# Minibinder variants against a methylamine utilization protein

The target is a methylamine utilization protein from Xanthomonadales.

Target sequence: MISPRSAAADRDAAGGLEGRLELTPGAQQAVDAGEVSDGVVYFLPKAGAPAPKPGRFSVVTRSKGFSPAVLVVPVGSTVAFPNADTILHNVYSRSPTNGFDFGFYGPGQNRQQVFTRPGLVLVNCSVHQAMRANVLVLATPYFARPGRDGRFRIPDVPDGAGTLVFWHPRGAPISVAVDAPAKVPAQRIVATKPPLSTDRHEGHDR

Starting binder sequence: MEFTEEELMEQFEEMAEDLIEDFKEKYPNPSDEQINRFVKRSLKIFDQLAELLPDPKAREELKREMAKAFLKLVKKNLLQ

Co-folded model of the target and the binder:
């Protein structure tokens, strides 16, 4: 006698992509529990994705750090960089496609940039080289952030072939060919880069 | 927004401390070439800070004051 399979399991995969991202320690690069949730998983359909809707976002400077340290925005979005710290900051990016340099600006002042091309934008401060943020500019609306356990689900993706990209600021991205909808085998990124936290001794100010 | 020379010197002092601390952490035993590049880059940063003063004469004086003060800190912290 064959037991009926639950239709809920098939429907959980229907119209979506799901799986797990794992972040593992590398040589001299420890990882904290739950740090995997700084990652992003996104789907690039072979047939093309609809243009995502641009929005307005912010990356705030505070206590000599950036918040959030990982920001995901649709291509065409405006990102503000308000200075909520007590000192002047020079906020810039040397990334090839969306580079900028705001010069110094002071507490309570703001600068903004429109990011018109997809890709990773590394954001830095001239003075404090440990201040780093990642702005990931996506040309697809199909993405998810993994949970603290690394699990993710991207709902409502189009059926068919495409590339599922696993990205984390601590390591090299992994691209997997998939045929949506699907459950994807777990993907492991090894930490080879330092964490994105603010400098702890510079962050005494609570 | 307008900044006084005093306010910019205060900003410089904190920035200089942060720059030297970060450099020492990255390079515990720096070469002369590494120190020279660090000083050049840091002075360019301080020149940009001084550009916040609108008066050209005050700007050039502040650049000289920051350079002098920074080189003293480099001697004390990196060349002992």
């Amino acid at each position: 006698m064959i037991s009926p399979r639950s239709a809920a399991a098939d429907r959980d995969a229907a119209g979506g992509l799901e799986g797990r991202l794992e972040l593992t320690p590398g040589a001299q690069q420890a990882v904290d529990a739950g740090e995997v949730s700084d990652g992003v998983v996104y789907f690039l359909p072979k047939a093309g994705a609809p243009a995502p809707k641009p929005g307005r976002f912010s990356v705030v400077t505070r206590s000599k750090g950036f918040s959030p340290a990982v920001l995901v925005v649709p291509v065409g979005s405006t990102v503000a960089f308000p200075n909520a710290d007590t000192i002047l900051h020079n906020v810039y990016s040397r990334s090839p496609t969306n580079g900028f340099d705001f010069g110094f600006y002071g507490p309570g002042q703001n600068r903004q940039q429109v990011f018109t091309r997809p890709g990773l934008v590394l954001v830095n401060c001239s003075v404090h080289q440990a201040m780093r943020a990642n702005v990931l500019v996506l040309a697809t609306p199909y993405f998810a952030r993994p949970g603290r356990d690394g699990r993710f689900r991207i709902p409502d993706v189009p059926d068919g072939a495409g590339t599922l990209v696993f990205w984390h600021p601590r390591g090299a991205p992994i691209s997997v060919a998939v045929d949506a909808p699907a459950k994807v085998p777990a993907q492991r990124i090894v930490a080879t880069k330092p964490p994105l936290s603010t400098d702890r001794h510079e962050g005494h100010d609570r | 927004m307008e900044f006084t020379e005093e306010e910019l010197m205060e900003q410089f002092e904190e920035m200089a401390e942060d720059l030297i601390e970060d450099f020492k952490e990255k390079y515990p035993n720096p070469s002369d070439e590494q120190i020279n590049r660090f000083v050049k880059r840091s002075l360019k940063i301080f020149d940009q800070l001084a550009e916040l003063l609108p008066d050209p004469k005050a700007r050039e004086e502040l650049k000289r004051e920051m350079a002098k003060a920074f080189l003293k800190l480099v001697k004390k912290n990196l060349l002992q």

All structures and outcomes below come from a structural model and, though plausible, have not been tested by experiment.

## The binder's N-terminus and helix 1

M1→R in the N-terminal loop, together with R41→Y in helix 2, leaves predicted binding about level with the parent sequence, meaning the best design so far. Binder M1 rests against target Q109, whereas R1 finds no steady partner. Y41 keeps the hydrogen bond that R41 makes to the backbone of target S126. The M1 contact therefore seems dispensable, but neither replacement is carried forward.

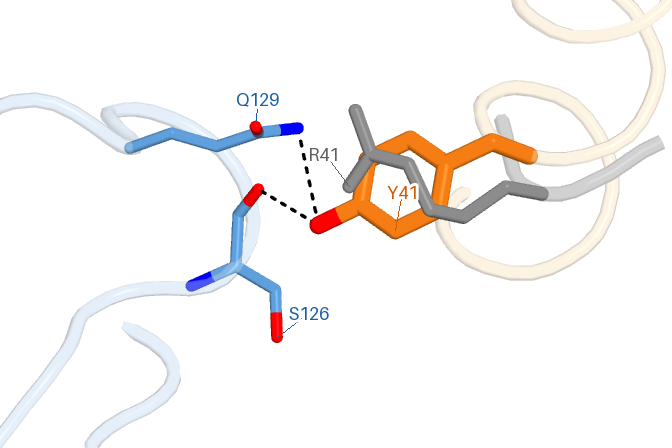
R41→Y near target S126 and Q129, with the old side chain gray, the new one orange and target residues blue. Only one of the repeated predictions is pictured each time, with dashes for its possible hydrogen bonds; only those that persist from model to model count as bonds in the text.

Combining M15→Q in helix 1 with N77→E in helix 3 is predicted to weaken binding. Binder M15 lies against a hydrophobic patch formed by target L88, F104 and V127. Q15 retains V127 and hydrogen-bonds to the L88 backbone, but gives up the packing against L88 and F104. Position 77 has no steady target contact in either form, so lost nonpolar contact at position 15 is the likelier cause.

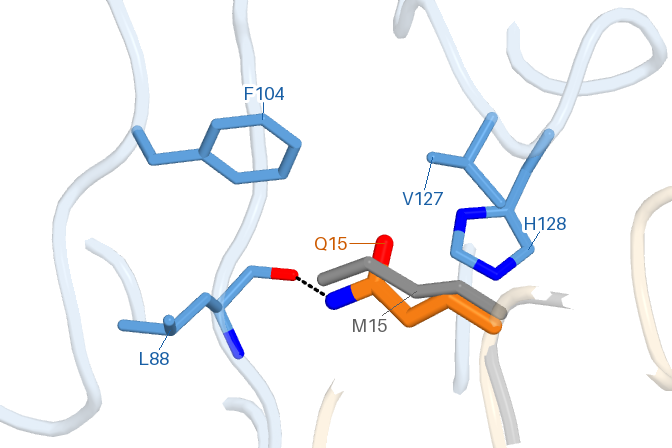
M15→Q beside target L88, F104, V127 and H128.

The single replacement D18→N in helix 1 underperforms in silico by a wide margin. Binder D18 forms a salt bridge with target K64, while the neutral N18 only leans against target H128. The salt bridge from binder E14 to K64 also disappears, as does the contact between binder L52 and target L88. Since the two side chains are almost the same size, the negative charge probably anchors this region.

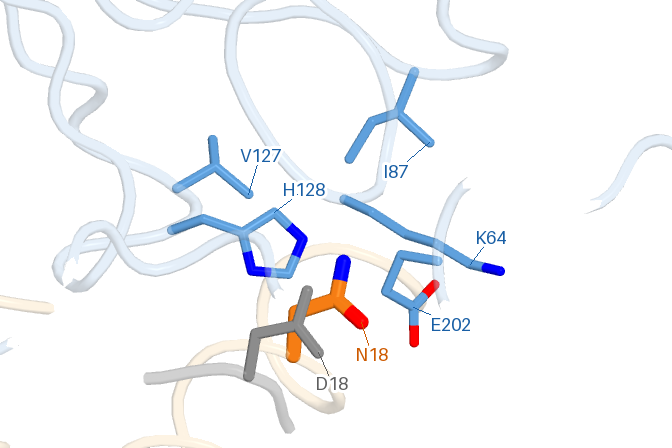
D18→N among target K64, I87, V127, H128 and E202.

## Helix 2 and the adjoining helix 1 surface

L52→A in helix 2 is expected to hurt binding. The binder's leucine reaches target L88, but alanine is too short to hold any target contact. The cost most likely comes from uncovering part of that hydrophobic side chain.

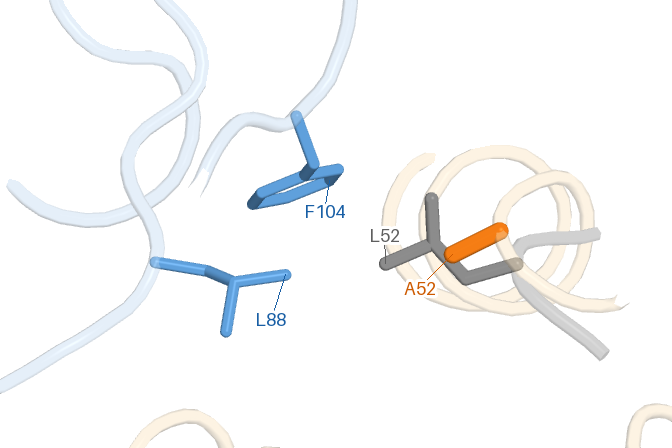
L52→A near target L88 and F104.

A variant with D22→S in helix 1 and L49→E in helix 2 is predicted to weaken binding sharply. Binder D22 only grazes target V127, H128 and Q129, and S22 makes no steady contact. L49 sits against target F104. E49 touches both F104 and target L88, while binder M15 loses its hold on L88. A carboxylate pressed against nonpolar side chains is a plausible cause, although the two replacements are not separated.

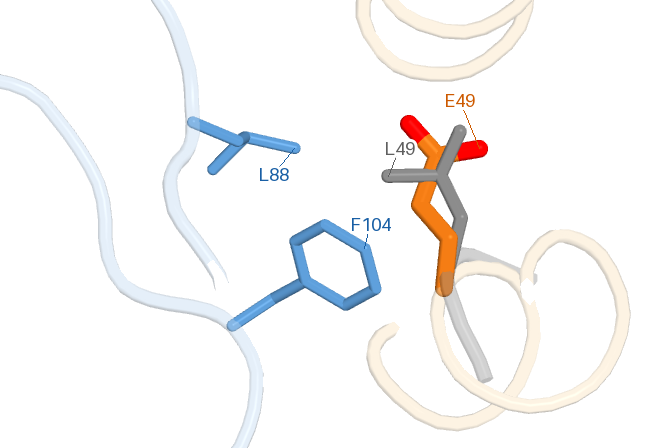
L49→E beside target L88 and F104.

With R41→I and L52→F, both in helix 2, the binder underperforms severely in silico. The model cannot place it reliably on the target, so there are no new contacts to interpret. Isoleucine cannot offer the side-chain hydrogen bond that R41 gives the target S126 backbone, and phenylalanine may be too bulky where L52 meets target L88. Either could be responsible.

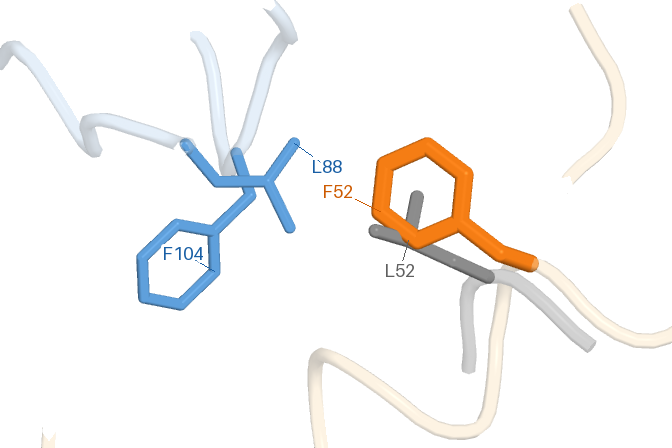
L52→F near target L88 and F104.

Pairing D18→N with R41→Y is expected to hurt binding greatly. No dependable binding mode emerges. In the parent sequence, these residues engage target K64 and the S126 backbone, respectively. D18→N is very costly alone and R41→Y is tolerated alongside M1→R, which points to the missing charge at position 18.

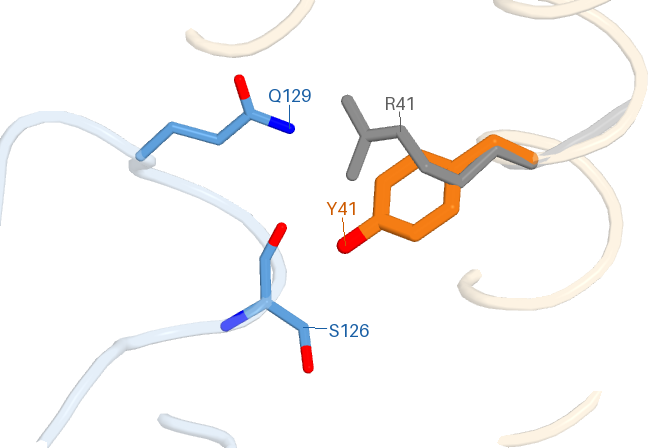
R41→Y near target S126 and Q129, with the variant laid onto the parent sequence's pose.

D22→E in helix 1 plus I45→P in helix 2 also falls far below the parent sequence in silico. The binder's position on the target again becomes uncertain. I45 normally contacts target F104 and S126, and proline, which lacks a backbone NH, probably distorts the helix there. That makes it hard to judge E22, which lengthens a side chain at the fringe of target V127, H128 and Q129.

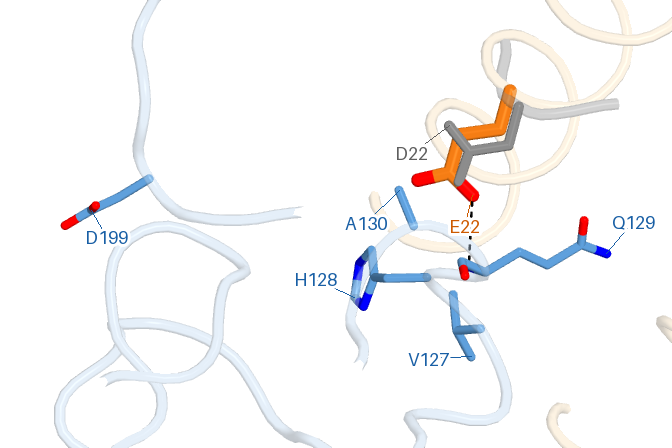
D22→E near target V127, H128, Q129, A130 and D199.

Two helix 2 replacements, D32→K and Q48→R, are together predicted to strengthen binding. Binder Q48 simply lies against target F104. R48 preserves that contact and adds a hydrogen bond to target N90 and a salt bridge with target D101. Arginine suits this spot because its long stem can cover the ring while its charged tip reaches polar partners. Position 32 has no steady target contact before or after, so R48 is the probable, though not isolated, source of the gain. Both replacements enter the parent sequence.

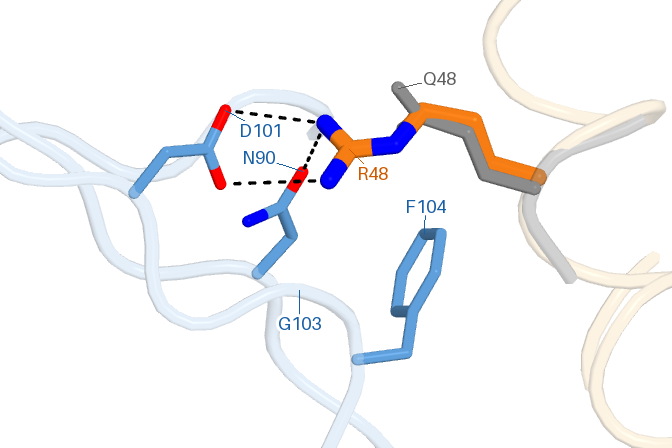
Q48→R among target N90, D101, G103 and F104.

## The N-terminal loop and the length of helix 1

F3→W in the loop and E17→D in helix 1 make no appreciable difference to predicted binding. Binder F3 contacts target L88, and the larger W3 extends to target P107 as well. Position 17 stays out of the interface. The extra contact brings no evident benefit, and the parent sequence is unchanged.

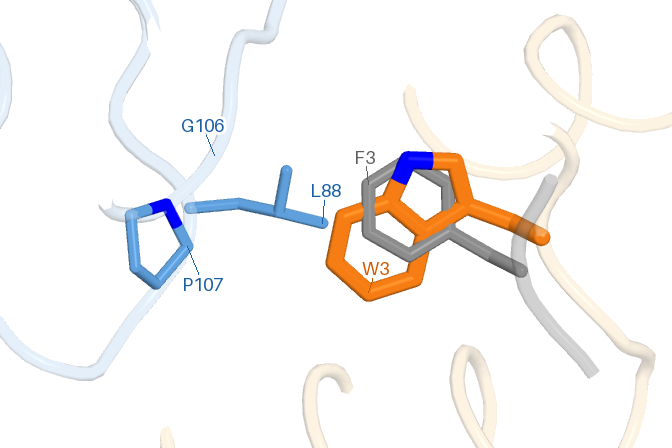
F3→W beside target L88, G106 and P107.

On its own, D22→Q in helix 1 outperforms the parent sequence in silico. Where the aspartate merely brushes target V127, H128 and Q129, glutamine hydrogen-bonds to the backbone of V127 and Q129. Its greater reach and its amide, which can both donate and accept hydrogen bonds, appear well matched to this target loop. Q22 is carried forward.

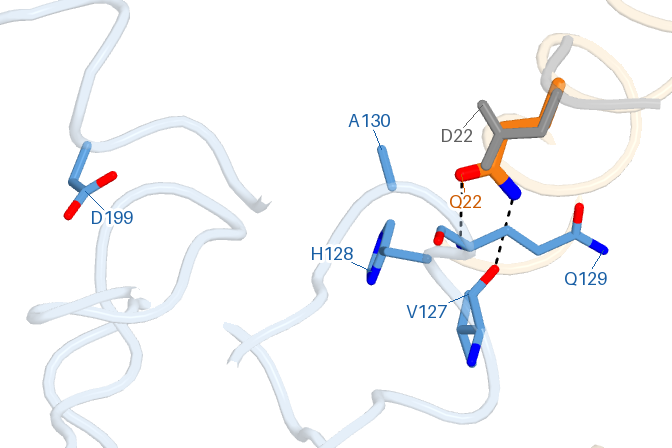
D22→Q beside target V127, H128, Q129, A130 and D199.

The combination of M15→H in helix 1 and I45→V in helix 2 is expected to hurt binding. H15 keeps target F104 and V127 and gains I87, but trades packing against L88 for a hydrogen bond to its backbone. V45 still touches target F104 and also meets S126. The resemblance to Q15 suggests that a polar group suits the hydrophobic patch poorly, though the smaller valine may contribute.

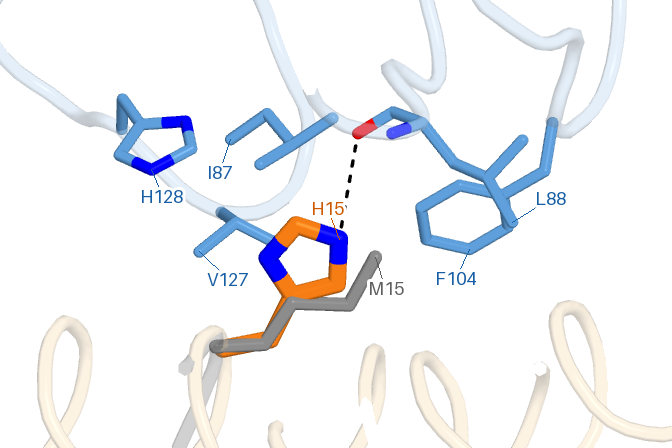
M15→H among target I87, L88, F104, V127 and H128.

When F3→W is accompanied by L8→F in helix 1, the variant underperforms in silico. W3 again contacts target L88 and P107. Binder L8 is in marginal contact with L88, F8 has no steady partner, and binder M1 loses target Q109. Because W3 is tolerated with E17→D, suspicion falls on F8 or on crowding between the two rings, but these small contact changes do not fully explain the result.

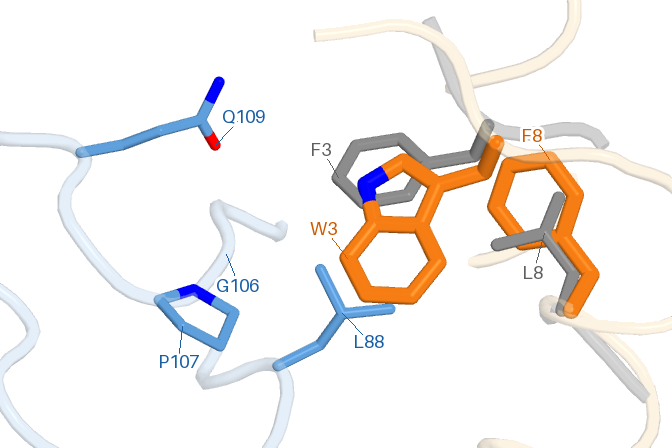
F3→W and L8→F near target L88, G106, P107 and Q109.

Predicted binding is essentially unchanged by F3→Y with I45→V. Y3 stays against target L88 and adds hydrogen bonds to target Q109 and the G106 backbone. V45 contacts target F104 and S126. The new bonds may do little more than replace bonds to water, and neither replacement is kept. The tolerance of V45 here also implicates H15 in the earlier variant that contains both.

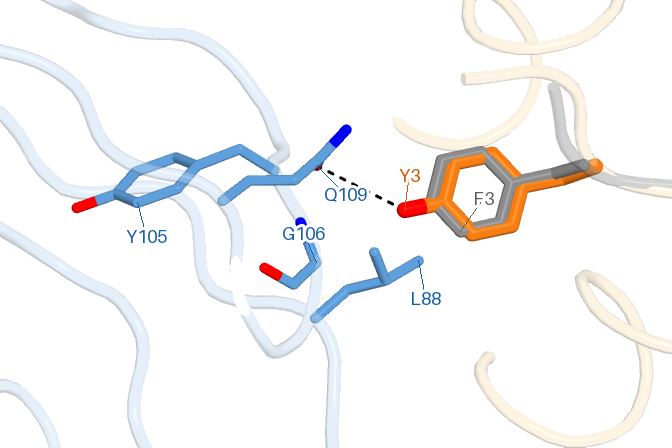
F3→Y beside target L88, Y105, G106 and Q109.

E6→K and M15→F, both in helix 1, are jointly predicted to strengthen binding. F15 retains the methionine's contacts with target L88, F104 and V127 and also reaches H128. Binder R41 regains its hydrogen bond to the target S126 backbone, which had lapsed in the parent sequence. Position 6 has no steady target contact in either form. A large nonpolar ring probably fills the patch better, consistent with the results for Q15 and H15, although an effect of K6 cannot be excluded. Both join the parent sequence.

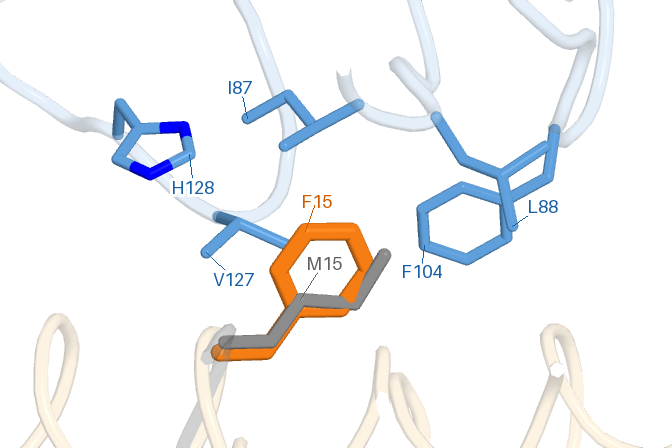
M15→F among target I87, L88, F104, V127 and H128.

## The contacts around target F104 and V127

Introducing R48→L and L52→F into helix 2 is expected to hurt binding severely. The model no longer settles on a credible placement for the binder. Leucine cannot reproduce the bonds from R48 to target N90 and D101, and F52 may crowd target L88. Both variants containing F52 lose a defined binding mode, but each also removes an interface arginine, so the blame cannot be assigned.

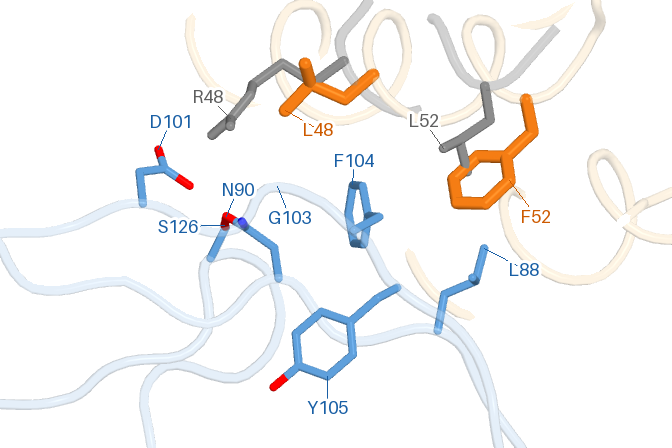
R48→L and L52→F near target L88, N90, D101, G103, F104, Y105 and S126.

Q22→I in helix 1 is predicted to weaken binding. Isoleucine cannot form the glutamine's hydrogen bonds to the backbone of target V127 and Q129, and it only skims those residues and H128. This supports the inference that the site rewards hydrogen bonding more than nonpolar bulk. Q22 is retained.

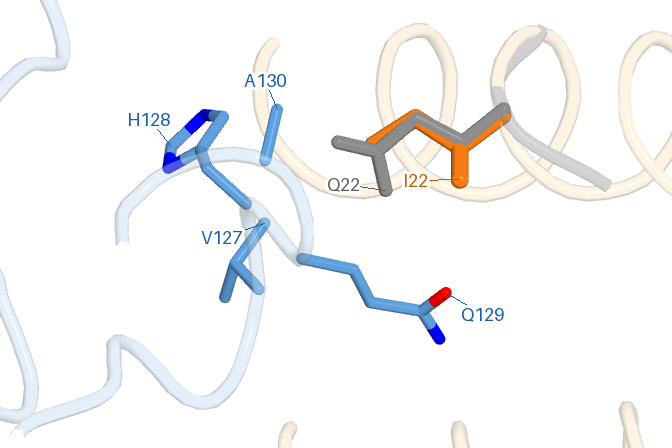
Q22→I beside target V127, H128, Q129 and A130.

## The interface as a whole

The best design carries E6→K, M15→F, D22→Q, D32→K and Q48→R. It far outperforms the starting binder in silico, and its interface is predicted with confidence.

Final binder sequence: MEFTEKELMEQFEEFAEDLIEQFKEKYPNPSKEQINRFVKRSLKIFDRLAELLPDPKAREELKREMAKAFLKLVKKNLLQ

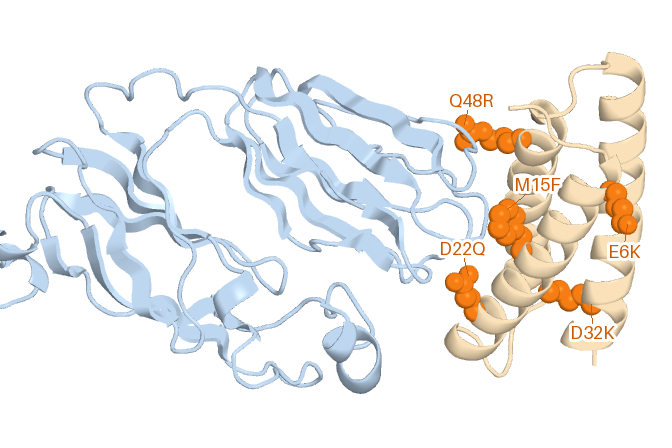
The final complex, with the target pale blue, the binder pale orange and side chains that differ from the start as orange spheres.

The predictions favor nonpolar coverage of target L88, F104 and V127. Binder F15 is central, supported by L19, I45, L49 and L52, while Q11 contacts target I87 and L88 and bonds to the L88 backbone. Around this core, they favor acidic residues at binder positions 14 and 18 facing target K64, glutamine at 22 for the V127 and Q129 backbone, and arginine at 48 for N90 and D101. Position 41 appears to suit a long hydrogen-bond donor that reaches S126. Positions 1 and 3 are more permissive, and extra contacts from position 3 bring no predicted gain.

The clearest changes to avoid are neutralizing D18, shortening L52 and making Q22 nonpolar. Evidence from paired replacements also argues against polar residues at 15, a charge at 49, proline at 45 and phenylalanine at 8 or 52.